# Reading a minibinder's interface with a Gilvimarinus protein

An arginine on one strand of the target, a DUF3622 domain-containing protein from Gilvimarinus, meets the starting binder through charge, hydrogen bonding and packing at once. All structures and outcomes here are a model's predictions, plausible but never measured.

Target: MATGKKFDYRVSESNGNWSAEITRRASARNTVTTKAQDGFASEAEAVQWAENELKTIIENVRARQDAKR

Starting 81-residue minibinder: SEYEDDQRVLRSPEQYRRMSIPELRRDIRVVRRIVREARRAARANRGSAAGRRASRRATTYADILDNAQFELLMPELAAAQ

That arginine is target R24. On the binder's third helix, D66 forms a salt bridge with it, N67 hydrogen-bonds to it, and F70 lies against it and target F7, T34, I57 and V61.

Residues below are the binder's unless marked as the target's. Each variant is built on the running best, and its edits carry forward only where stated.

## The target's strands and helix

Q: D63 rests against target S27, while Q81, at the binder's tip, has no lasting contact. Would D63I/Q81W outcompete the starting design?

A: No, it is predicted to lose heavily. No reliable bound structure emerges, so contacts cannot show which hydrophobic replacement is responsible.

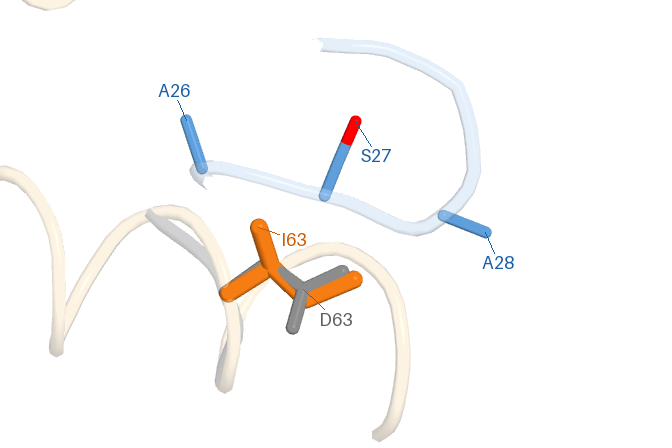
D63I overlaid on the earlier pose near target A26, S27 and A28, with the old side chain gray, the new orange and target residues blue. In every panel, a dashed line is a polar contact in that particular model; the text counts only contacts that most of the models share.

Q: P13, in the first helix, grazes target A26, N30 and V32, while V30, in the second, has no steady partner. Is P13V/V30S worth pursuing?

A: Yes, it is predicted to bind far better and becomes the running best. V13 only grazes target A26, and S30 makes no contact. However, E2 gains a salt bridge with target R29 and D6 gains hydrogen bonds to target S27 and A28, while D63 leaves target S27. Removing proline may let the first helix settle, though neither edit is tested alone.

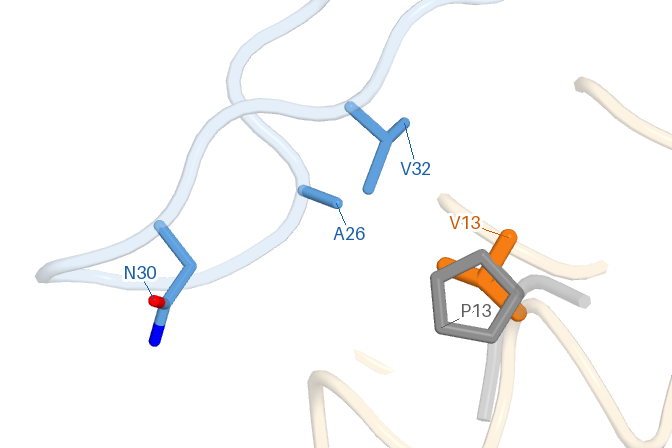
P13V beside target A26, N30 and V32.

Q: L73 lies against target N60, V61 and R64, and E76 pairs with that arginine. What does L73D/E76D do to affinity?

A: It lowers predicted affinity sharply. D73 forms a salt bridge with target R64 but leaves target N60 and V61, and the shorter D76 loses contact. The new charge pair probably cannot replace both leucine's packing and glutamate's reach.

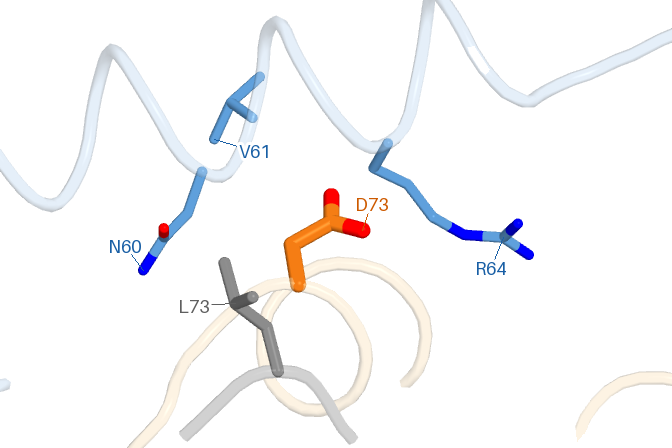
L73D beside target N60, V61 and R64.

Q: E2 and E76 pair with target R29 and R64 respectively, and R17 hydrogen-bonds to the backbone of target T33. Would E2D/R17E/E76F strengthen the binder's grip?

A: No, the modelled grip is much weaker, with no dependable pose. Shortening, reversing and removing charged groups together may disrupt all these links.

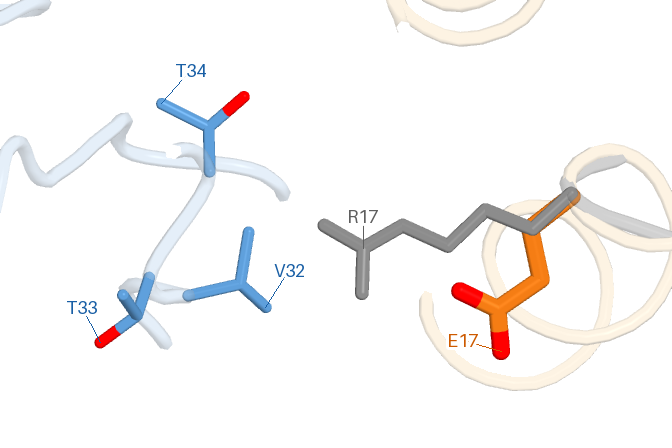
R17E overlaid on the earlier pose near target V32, T33 and T34.

## Around the target's R29 loop

Q: D6 hydrogen-bonds along target S27 to N30, and N67 bonds to target R24 and A26. Does D6W/N67Y improve complementarity?

A: No, predicted binding worsens greatly, and the binder's placement is uncertain. Bulky aromatic rings plausibly fit poorly where small polar groups approach the target's backbone.

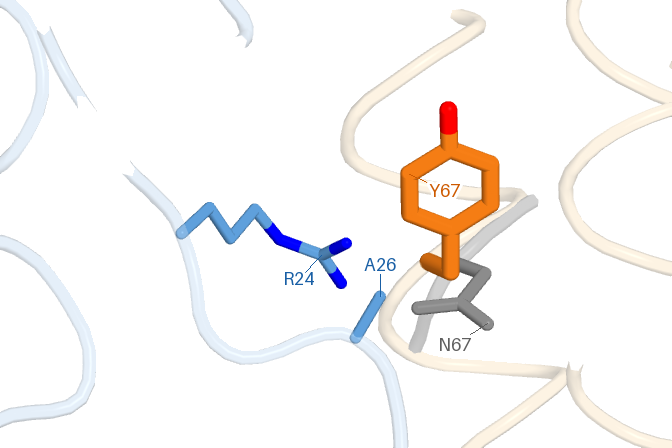
N67Y overlaid on the earlier pose near target R24 and A26.

Q: D6's partners include the backbone of target A28 and R29, while M74 just brushes target T34. How is binding affected by D6E/M74T?

A: Very negatively, the model predicts. E6 still bonds to target S27 and N30 but loses the backbone bonds, and T74 makes no contact. D66 and N67 also lose hydrogen bonds involving backbone. Glutamate may be too long for this loop, though M74T could share the blame.

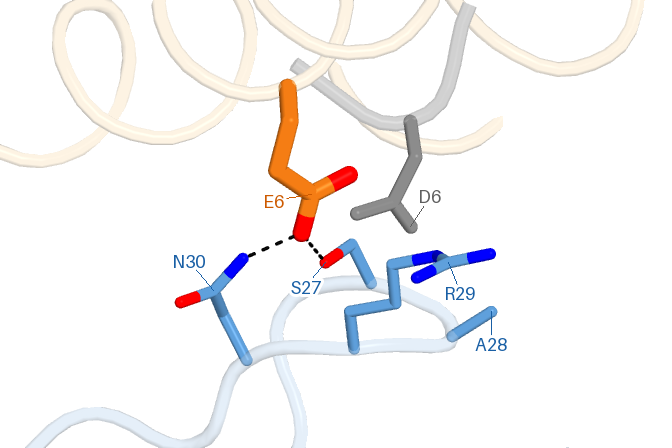
D6E beside target S27, A28, R29 and N30.

Q: V9 sits against target S27, and L10 against target N30. Would V9Q/L10I outcompete the running best?

A: No, it is expected to lose. Neither new side chain holds contact, E2 loses its salt bridge, and D6 loses bonds to target S27 and A28. The original pair may help seat the first helix.

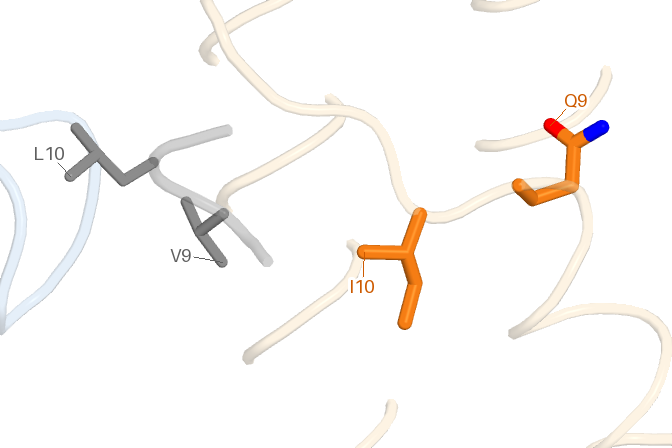
V9Q and L10I, with the old binder overlaid on the new pose and no target residue close enough to draw.

Q: Y3 has no steady partner, while V9 and L10 touch target S27 and N30. Is Y3T/V9A/L10Y worth pursuing?

A: No, it is predicted to bind far worse. None of the replacements holds contact, and although V13 reaches target V32, the same E2 and D6 links disappear. Altered packing beside the loop is again a plausible cause.

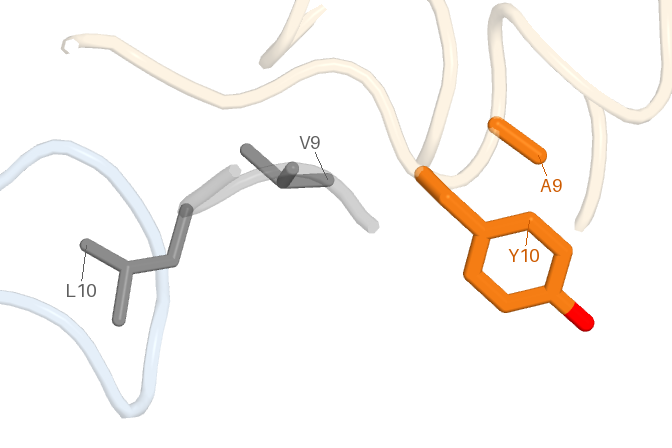
V9A and L10Y, with the old binder overlaid on the new pose and no target residue within drawing range.

Q: E2 pairs with target R29, while Y3 and P75 make no lasting contact. What does E2H/Y3E/P75K do to affinity?

A: It raises predicted affinity, and these edits join the running best. E3 takes over the salt bridge with target R29, which H2 only grazes. K75 has no partner, but neighbouring M74 gains packing against target K35. Either a better-placed acid or removal of a helical proline could explain the gain.

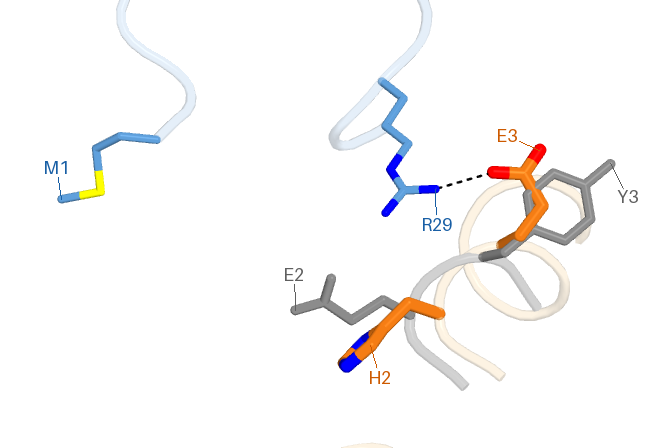
E2H and Y3E beside target M1 and R29.

Q: E3 now pairs with target R29, and L77 rests on target N60. Would E3Y/L77K strengthen the grip?

A: No, predicted binding stays roughly where it was. K77 keeps the contact with target N60. Y3 loses the salt bridge and D6 loses some hydrogen bonds, but H2 and D6 form new links to target R29, perhaps compensating.

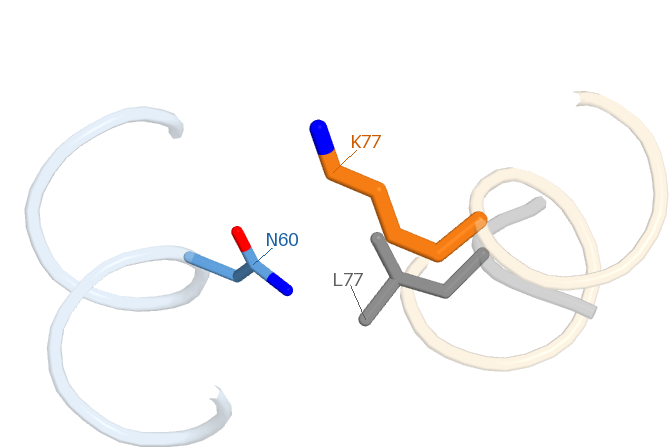
L77K beside target N60.

## The target's basic side chains and their neighbours

Q: R32 sits near the similarly charged target K68, while E37 and R43 have no steady contact. Does R32Q/E37R/R43A improve complementarity?

A: No, computed binding worsens. The like-charge encounter disappears, but so do E3's salt bridge and D6's bonds to target S27 and A28. No new side chain touches the target, so the cause may be indirect.

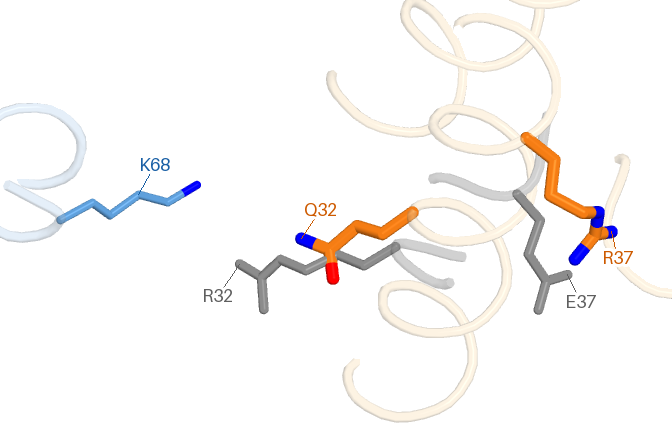
R32Q and E37R, shown with target K68.

Q: L10 touches target N30, R17 bonds to target T33, and L73 covers target N60, V61 and R64. How is binding affected by L10K/R17Y/L73N?

A: Negatively, by a large predicted margin. K10 still meets target N30, but Y17 loses the backbone bond and N73 retains only target R64. As with aspartate earlier, a small polar residue at 73 may cover the target's helix poorly, though that edit is not isolated.

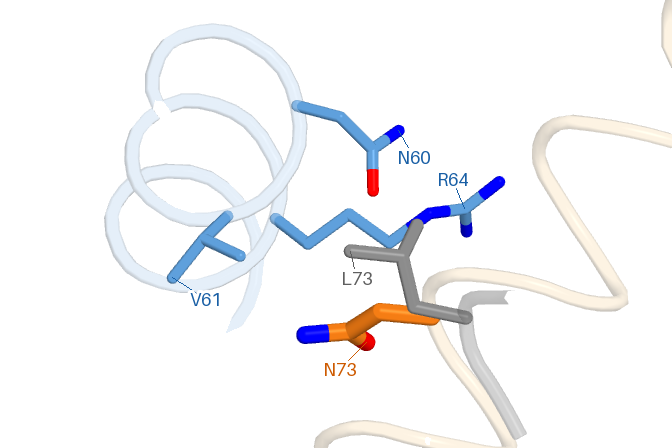
L73N beside target N60, V61 and R64.

Q: D66 forms salt bridges with target K6 and R24, R32 lies near target K68, and R43 has no partner. Would R32Q/R43A/D66G outcompete the running best?

A: No, it is predicted to lose badly. G66 keeps its backbone hydrogen bond to target R24 but loses both salt bridges. The other edits appeared earlier in a milder loss, which suggests that removing this acid is costly.

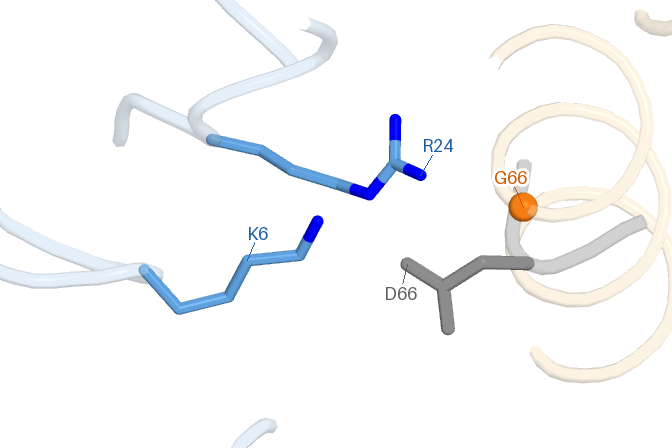
D66G beside target K6 and R24.

## Packing along the binder's first helix

Q: Q7 brushes target N30, L10 rests against it, and R32 neighbours target K68. Is Q7K/L10A/R32F worth pursuing?

A: Not for binding, which is predicted to be about the same. K7 and F32 hold no contact, while A10 still reaches target N30. Position 10 apparently does not need leucine's bulk.

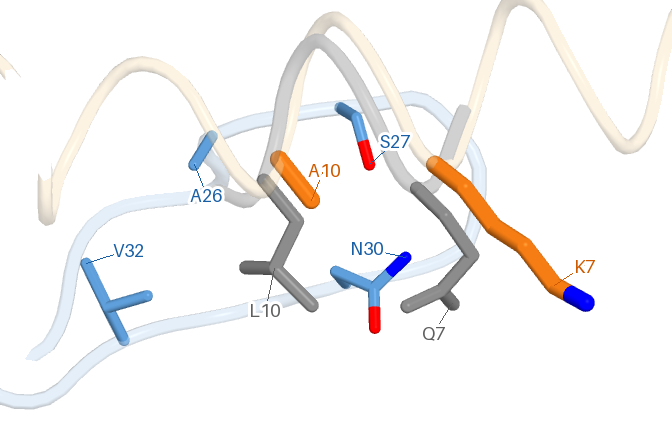
L10A and Q7K near target A26, S27, N30 and V32.

Q: V9 leans on target S27, and L77 on target N60. What does V9G/L77I do to affinity?

A: It lowers computed affinity. I77 keeps its contact, but G9 has none, and E3 and D6 lose links around the loop. Glycine removes packing and tends to loosen helices, making it the likelier cause.

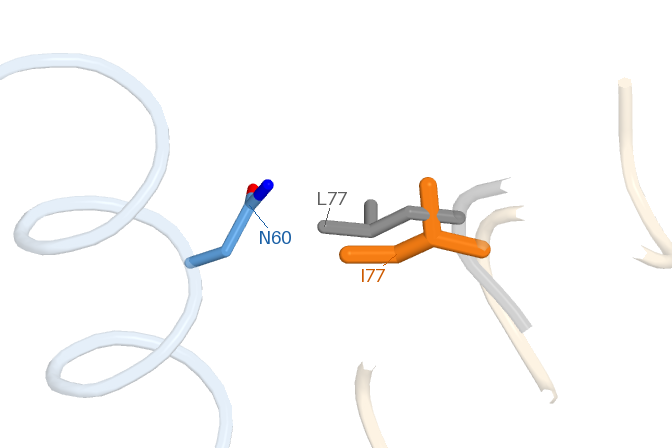
L77I beside target N60.

## The binder's third helix

Q: R17 bonds to target T33, N67 to target R24 and A26, and E76 pairs with target R64. Would R17L/N67D/E76Y strengthen the grip?

A: No, the predicted grip weakens greatly, and no trustworthy complex emerges. Aspartate might seem suited to target R24, but it lacks asparagine's hydrogen-bond donor. The other edits also remove interacting charges, so the cause stays open.

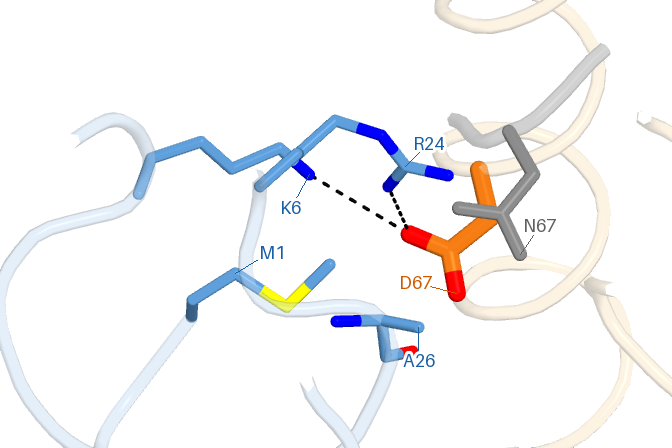
N67D near target M1, K6, R24 and A26.

Q: D66 pairs with target K6 and R24, while M74 nestles against target K35 and I57. Does D66Q/M74Q improve complementarity?

A: No, modelled binding is far worse, and the binder cannot be placed reliably. Neutral glutamine cannot form salt bridges and is more polar than methionine, so either edit could contribute.

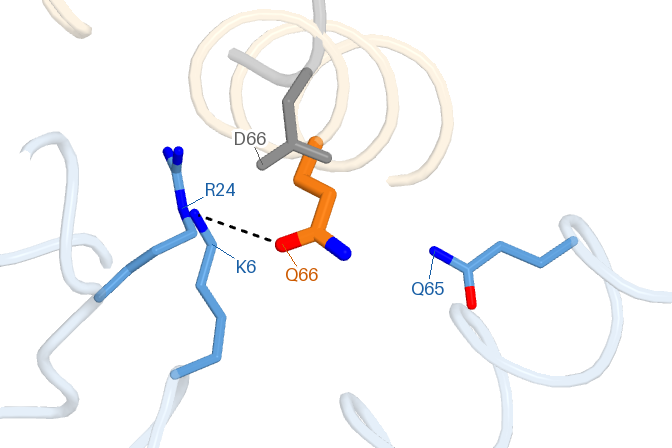
D66Q near target K6, R24 and Q65.

Q: Q15 has no steady partner, and M74 touches target K35 and I57. How is binding affected by Q15R/M74Q?

A: Hardly at all, by prediction. Neither R15 nor Q74 holds contact. E3 loses its salt bridge with target R29, while D6 gains one and sheds some hydrogen bonds. Tolerance of M74Q here points to D66Q as the likelier cause of the preceding loss.

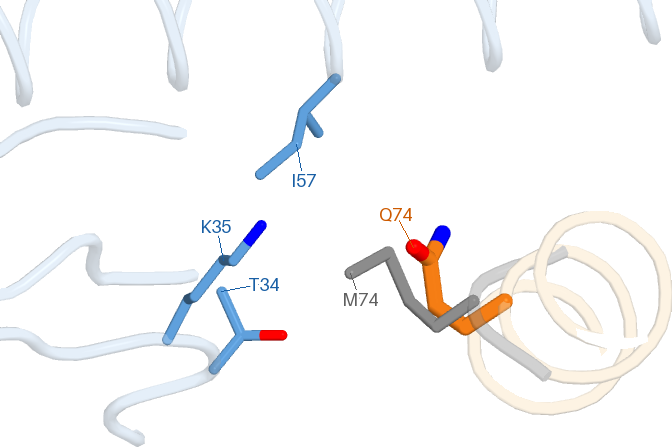
M74Q near target T34, K35 and I57.

## The whole interface

The overall best carries P13V/V30S and E2H/Y3E/P75K. Its interface is confidently modelled, and it is predicted to bind far better than the start.

Final sequence: SHEEDDQRVLRSVEQYRRMSIPELRRDIRSVRRIVREARRAARANRGSAAGRRASRRATTYADILDNAQFELLMKELAAAQ

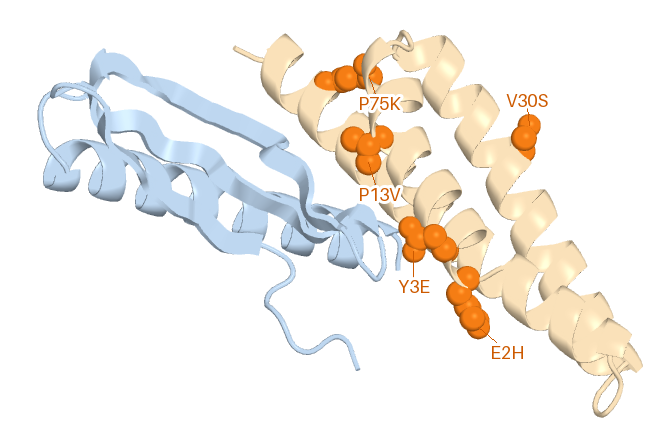
The final complex, with the target pale blue, the binder pale orange and side chains that differ from the start as orange spheres.

The predictions favor acids facing this target's basic residues: D66 at target K6 and R24, E76 at target R64, and an acid within reach of target R29. They also favor a short aspartate at 6, valine at 9, and hydrogen-bonding side chains at 17 and 67. L73 and F70 supply hydrophobic packing, although F70 is never edited. Positions 10, 74 and 77 tolerate some replacements.

Because the edits come in groups, these preferences are inferences. They argue against proline in the contacting helices, bulky rings at 6 or 67, small polar residues at 73, and losing the charge at 66.